A tryptophan on a helix, with a strand and loops nearby, marks the binding site on this SixA phosphatase family protein from Thermoproteaceae. The binder is a nanobody, whose variable loops are called CDR1, CDR2 and CDR3. All structures and binding outcomes here are computational predictions, and none has been measured experimentally.

Target sequence: MAEVLHSGKARARQTAEIFSRRLGAPVRKVDGLAPNDDPRIWASRAEALAADVMLVGHLPHLSRLASLLLVGDPQREVVKFRYSGVARLERGEAGWRLAWYVTPDIAP

Starting nanobody: QVQLVESGGGLVQAGGSLRLSCAASGFTVENYYMAWYRQAPGKEREWVAAINSIGGSTKYADSVKGRFTISRDNAKNTVYLQMNSLKPEDTAVYYCYVLLETDYWGQGTQVTVSA

Co-folded model of the target and the binder:
């Protein structure tokens, strides 16, 4: 894991800091992970990344991003997330998949 | 103020070499993922090479593997793209890229490879 990237909102930042310590990976804020940001921003970045990153985001953005990567349509929900959580996305030969999804219950 | 300034482009014959430089200011190149992209006339911009923040691991597009090398000099705060065995297909504007909080792009440097 090269980096843990988060939206900058308190809940996402706290979750990202926990994973940063566990994984020994640097953590930082990036734009494009807010609940209603355009999922095409991170879909484009994800196609270009040379290393694995962890995105700590929010719904509905994370669901729309997964749909855009998996089926090419951010409006077609194919993954139902249940809470603001941490998702690991992997690109394989056949396309993108959600490798795992974790919902740490970290209250402010 | 974040700034990326590319240099080193030019005209070169097929089989030749060029070294592109990306001088960065406003951040420390060592701490961030950085990459080179290129855009040929009439085509979409494509990723070429990247260097990771920690450990400095590198990755290359299949079309340039074995010919191009990305590196950085942390003391000069500069990222390089060494381009060897150049082909006419490598003709493009080459852009330096960093992802900080948001995307930052340089202005680009033209590389032209004649047959």
């Amino acid at each position: 894991m090269a980096e843990v990237l988060h939206s900058g909102k308190a809940r996402a930042r706290q979750t990202a800091e926990i994973f940063s310590r566990r994984l020994g990976a640097p953590v930082r804020k990036v734009d494009g992970l807010a609940p209603n940001d355009d999922p095409r921003i991170w879909a484009s970045r994800a196609e270009a990344l040379a290393a694995d990153v962890m995105l700590v985001g929010h719904l509905p953005h994370l669901s729309r991003l997964a749909s855009l990567l998996l089926v090419g349509d951010p409006q077609r929900e194919v993954v139902k997330f249940r809470y603001s959580g941490v998702a690991r996305l992997e690109r394989g030969e056949a396309g993108w998949r959600l490798a795992w999804y974790v919902t740490p219950d970290i209250a402010p | 103020q974040v700034q990326l300034v590319e240099s080193g482009g030019g005209l070169v014959q097929a089989g030749g070499s060029l070294r592109l430089s990306c001088a960065a200011s406003g951040f420390t190149v060592e701490n961030y993922y950085m990459a080179w992209y290129r855009q040929a006339p009439g085509k979409e911009r494509e990723w070429v090479a990247a260097i990771n923040s920690i450990g400095g691991s590198t990755k290359y597009a299949d079309s340039v593997k074995g010919r191009f090398t990305i590196s950085r000099d942390n003391a000069k705060n500069t990222v390089y793209l060494q381009m060897n065995s150049l082909k006419p297909e490598d003709t493009a504007v080459y852009y330096c890229y960093v992802l900080l909080e948001t995307d930052y792009w340089g202005q680009g440097t033209q590389v032209t490879v004649s047959a």

Numbering is sequential along each chain and follows no antibody convention. At the start, CDR3 lies along target residues Arg28 to Asp31 and reaches the helical Trp42 and Arg45, while CDR1 and CDR2 meet the stretch from Ala48 to Ala50. Every mutation is in the binder, and each variant is built on, and compared with, the best design so far.

The CDR3 mutation p.Thr102Leu ranks worse. Threonine hydrogen-bonds to target Asp31, whereas leucine only rests against it, probably leaving the carboxylate short of a polar partner.

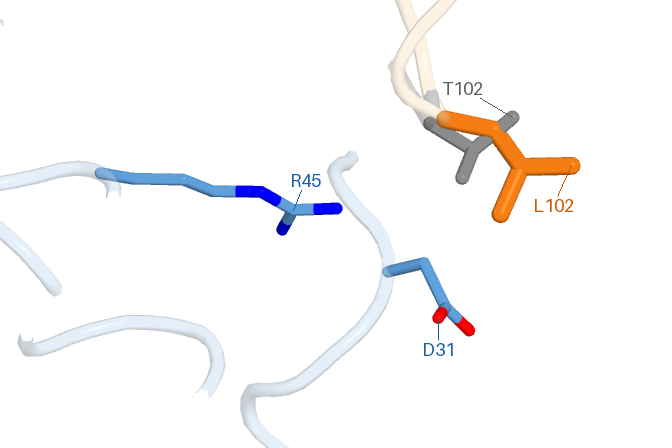
The p.Thr102Leu site with target Asp31 and Arg45, showing the old side chain in gray, the new one in orange and target residues in blue. Dashes in these pictures mark polar contacts in a single prediction; a bond that most other predictions lack is treated as absent in the text.

Combining p.Lys59Leu in CDR2 with p.Asp103Trp in CDR3 gives a far poorer predicted binder. Lys59 normally touches target Ala50, and Asp103 forms a salt bridge with target Arg45. The variant cannot be placed reliably on the target; losing the charge pair may contribute, but the two mutations cannot be separated.

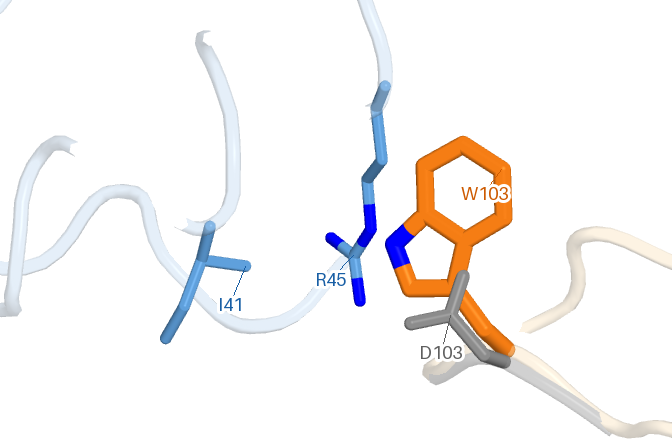
The p.Asp103Trp mutation beside target Ile41 and Arg45, overlaid on the earlier design's pose.

With p.Asp103Gly alone, predicted affinity falls. Glycine only grazes target Arg45, and binder Tyr37 and Glu101 lose packing contacts. New contacts from binder Asn52 to target Ala51 and from binder Lys59 to the target Leu49 backbone apparently cannot offset these losses and the missing salt bridge.

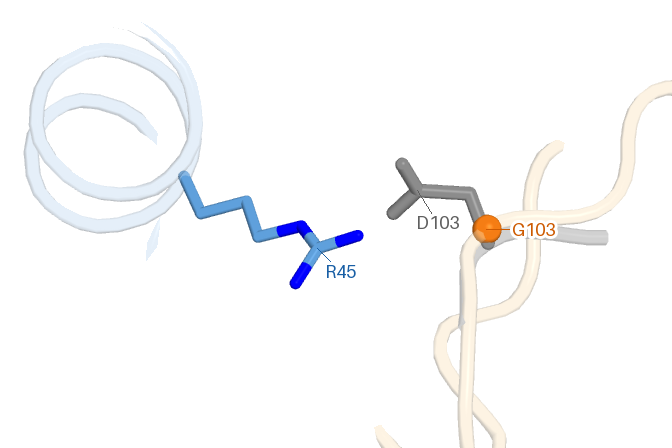
The p.Asp103Gly site facing target Arg45.

The pair p.Tyr32Trp and p.Leu99Gln is strongly disfavored by the calculation. Tyr32 in CDR1 leans on target Arg28, while Leu99 in CDR3 makes a backbone hydrogen bond to that arginine and nestles against target Trp42 and Arg45. No dependable binding geometry emerges for the variant, and either the larger ring or the polar glutamine could be responsible.

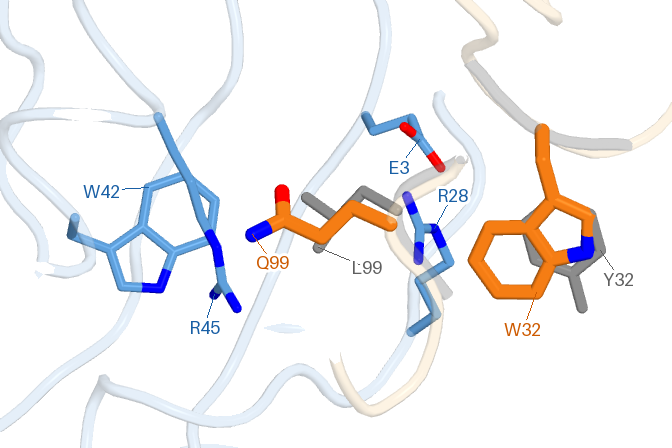
Mutations p.Leu99Gln and p.Tyr32Trp on the earlier pose, with target Glu3, Arg28, Trp42 and Arg45.

A variant carrying p.Tyr33Trp in CDR1 and p.Tyr97Asn in CDR3 ranks far worse. Tyr33 hydrogen-bonds to the target Ala48 backbone and contacts Leu49 and Ala50, while Tyr97 just brushes target Arg45. The new complex is too uncertain to show which replacement does the damage.

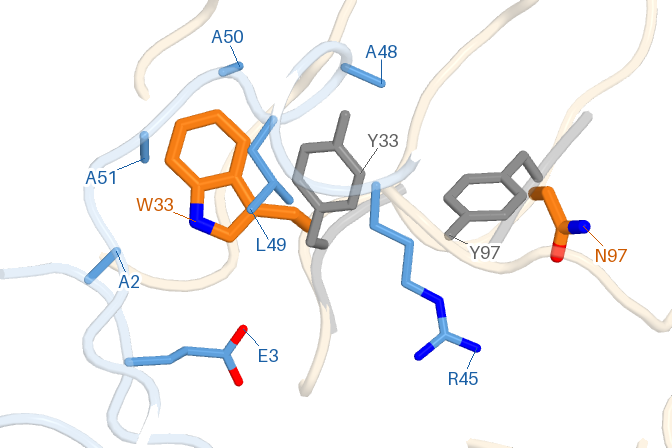
Mutations p.Tyr33Trp and p.Tyr97Asn on the earlier pose, near target Arg45 and Ala48 to Ala51.

With p.Thr102Phe, the nanobody is predicted to bind more weakly. Like leucine, phenylalanine trades the hydrogen bond to target Asp31 for simple packing. Two different hydrophobic shapes giving the same result suggest that threonine's hydroxyl is what counts.

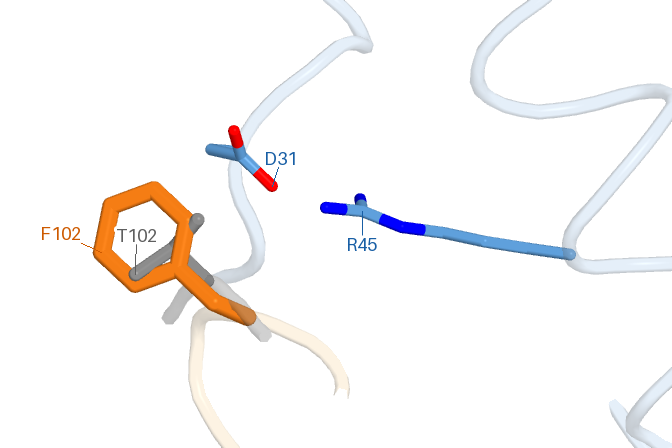
The p.Thr102Phe site with target Asp31 and Arg45.

Predicted affinity rises with p.Tyr33Glu, which is carried forward. Glutamate stays against target Leu49 and Ala50, but its hydrogen bond goes to the backbone of Ala50 instead of Ala48. A carboxylate is a good acceptor for backbone NH groups, which may explain its fit to this loop. Binder Asn52 and Leu99 also gain contacts with target Ala51 and Val30, respectively, and binder Ile54 shifts from target Pro26 to Ala2.

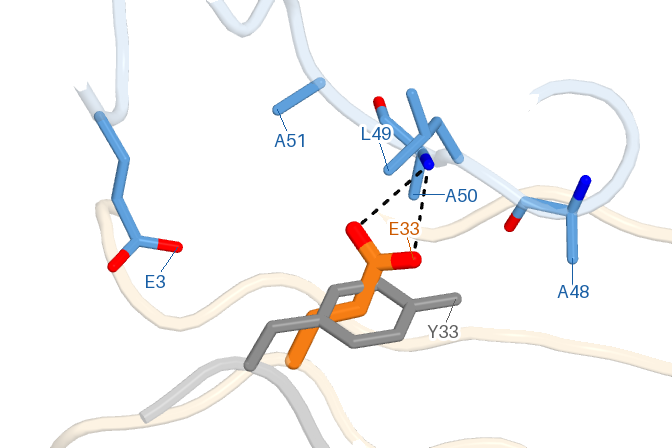
The p.Tyr33Glu site with target Glu3 and Ala48 to Ala51.

Adding p.Gly55Asn and p.Ser57Gly in CDR2 yields a better predicted binder, so both join Glu33 in the best design so far. Their own contacts do not explain it: position 55 still has no stable partner, and position 57 still only skims target Ala50. Nearby binder Asn52, however, now packs against Ala50 and hydrogen-bonds to its backbone. One or both mutations may help CDR2 settle into place.

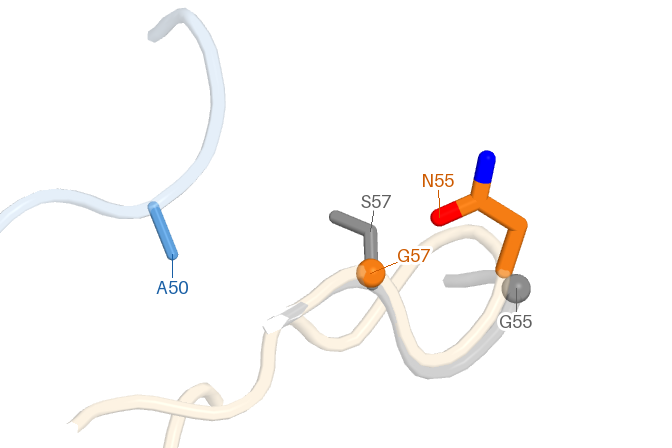
Mutations p.Ser57Gly and p.Gly55Asn with target Ala50.

The p.Leu99Tyr variant is predicted to bind much more weakly. Leucine fits among target Val30, Trp42 and Arg45, whereas the tyrosine version finds no convincing placement. Its long, rigid side chain probably does not suit that space.

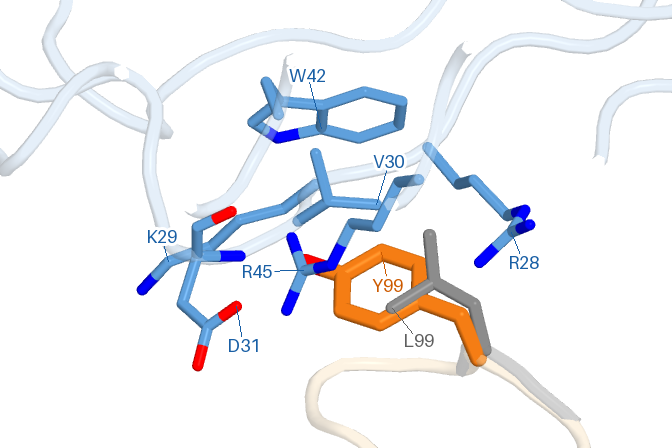
The p.Leu99Tyr mutation on the earlier pose, with target Arg28 to Asp31, Trp42 and Arg45.

Together, p.Glu33Ile and p.Ile54Ala rank worse. Ile33 keeps contact with target Leu49 but loses the hydrogen bond to Ala50, and Ala54 no longer reaches target Ala2. Binder Asn52 and Lys59 also lose their hydrogen bonds to the target loop's backbone. Either mutation could contribute.

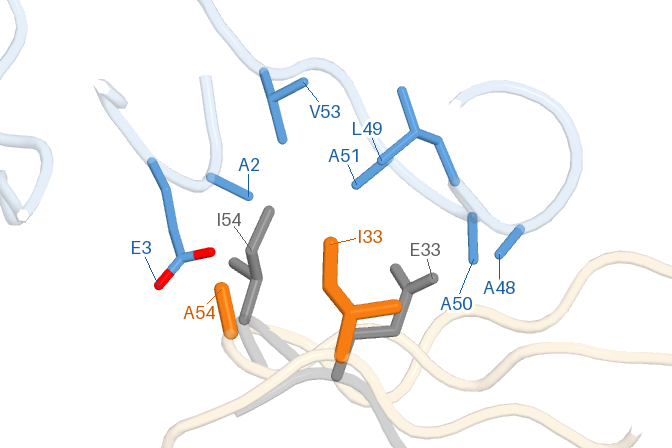
Mutations p.Glu33Ile and p.Ile54Ala near target Ala2 and Ala48 to Ala51.

The combination of p.Ile54Leu and p.Gly57Val is disfavored by the calculation. Direct contacts change little, with position 54 still on target Ala2 and position 57 at the fringe of Ala50. Yet binder Asn52 loses both its packing and its hydrogen bond to Ala50, again suggesting that its CDR2 neighbors influence how it sits.

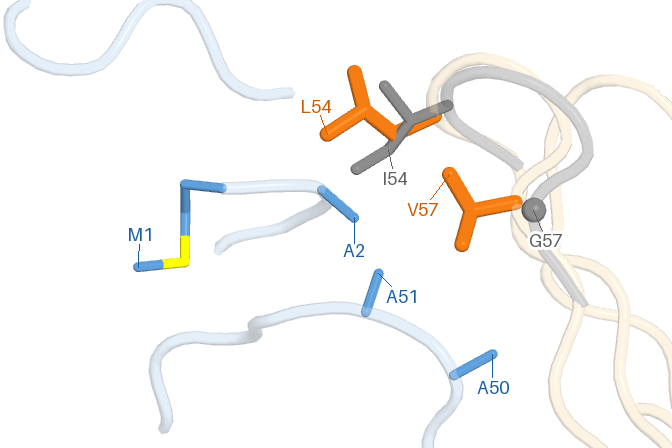
Mutations p.Ile54Leu and p.Gly57Val with target Met1, Ala2, Ala50 and Ala51.

With p.Leu99Gly, predicted affinity falls sharply. The model gives no trustworthy arrangement of the two proteins. Glycine has no side chain to lay against target Val30, Trp42 and Arg45, so emptying this space appears to be poorly tolerated, just as crowding it does.

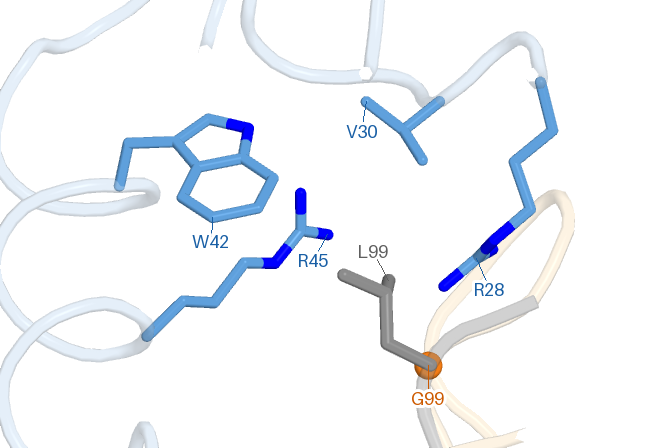
The p.Leu99Gly mutation on the earlier pose, with target Arg28, Val30, Trp42 and Arg45.

Pairing p.Glu33Ile with p.Glu101His makes a poorer predicted binder. In CDR3, His101 keeps the backbone-to-backbone hydrogen bond with target Asp31 but gives up glutamate's salt bridge to Lys29 and its packing against Lys29 and Val30. Ile33 makes only glancing contacts, binder Asn52 loses its hydrogen bond, and binder Leu99 slips off Val30. With both regions disturbed, neither mutation can take the blame alone.

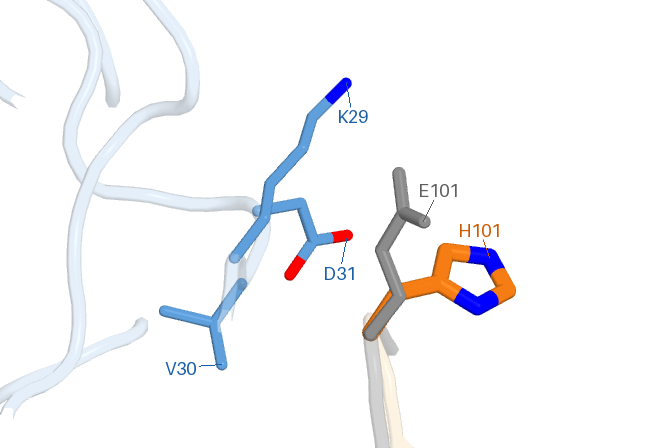
The p.Glu101His site with target Lys29, Val30 and Asp31.

The variant with p.Gly57Leu and p.Asp103Tyr ranks far worse, and its position on the target is unresolved. Gly57 has little direct contact to lose, though leucine might alter the loop's shape. Tyrosine cannot reproduce aspartate's salt bridge with target Arg45, so both explanations remain open.

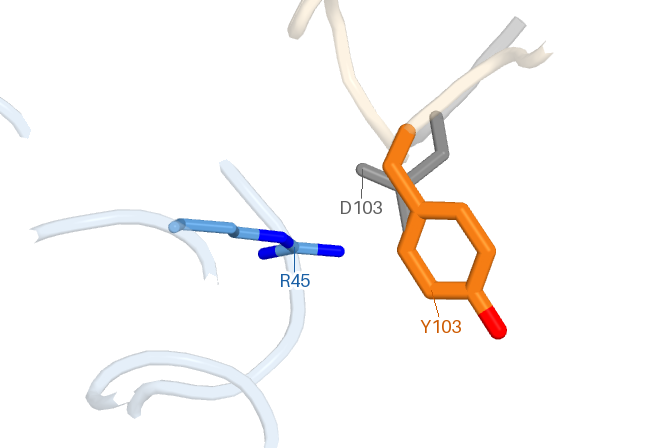
The p.Asp103Tyr site facing target Arg45.

The mutation p.Leu99Ile is disfavored by the calculation. Isoleucine preserves the backbone hydrogen bond to target Arg28 and the contacts with Trp42 and Arg45, but misses Val30. Binder Asn52 also loses its hydrogen bond to target Ala50. Because the two isomers differ only in where they branch, shape seems to matter as well as hydrophobicity.

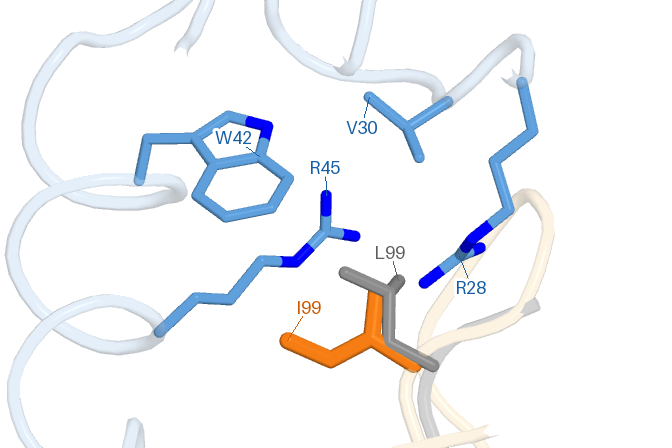
The p.Leu99Ile site with target Arg28, Val30, Trp42 and Arg45.

With p.Glu33Leu, the nanobody is predicted to bind far more weakly. Leucine lies against target Ala48 and Leu49 without glutamate's hydrogen bond to Ala50, and binder Asn52 loses its hold on Ala50 and Ala51. This mutation isolates position 33 and suggests that packing alone cannot replace a polar link to the target backbone.

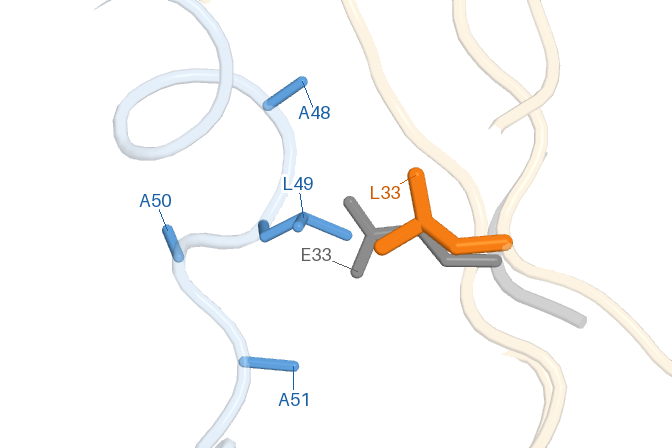
The p.Glu33Leu site with target Ala48 to Ala51.

The best design overall carries p.Tyr33Glu, p.Gly55Asn and p.Ser57Gly. It ranks far better than the starting nanobody, and its interface is modeled with confidence.

Final sequence: QVQLVESGGGLVQAGGSLRLSCAASGFTVENYEMAWYRQAPGKEREWVAAINSINGGTKYADSVKGRFTISRDNAKNTVYLQMNSLKPEDTAVYYCYVLLETDYWGQGTQVTVSA

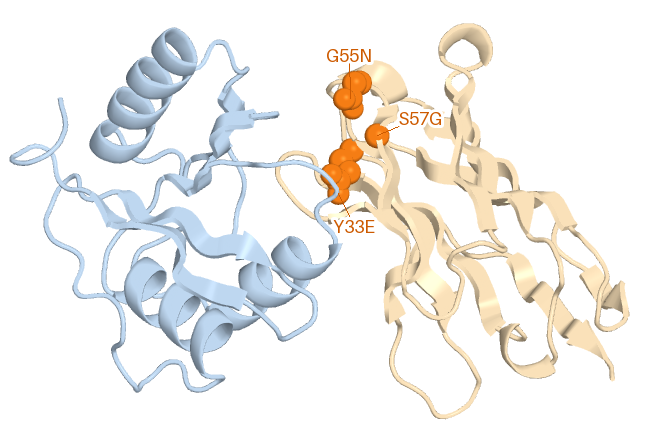
The whole final complex, with the target in pale blue, the binder in pale orange and the side chains that differ from the start as orange spheres.

The predictions favor a binder that holds two parts of this target. In CDR3, they call for leucine at 99 to fit against target Val30, Trp42 and Arg45, a hydrogen-bonding threonine at 102 for Asp31, and aspartate at 103 for Arg45. Glutamate at 101 complements target Lys29, although its contribution is never isolated. Backbone hydrogen bonds involving target Arg28 and Asp31 support these side chains.

At the target's Leu49 to Ala51 loop, the predictions favor polar groups that engage the backbone, supplied by binder Glu33, Asn52 and Lys59. Binder Ile54 rests on target Ala2, and the Asn55 and Gly57 pair appears to help indirectly. The changes to avoid are purely hydrophobic side chains at binder positions 33 and 102, loss of the negative charge at 103, a different size or branching at 99, and CDR2 substitutions that draw Asn52 away from target Ala50.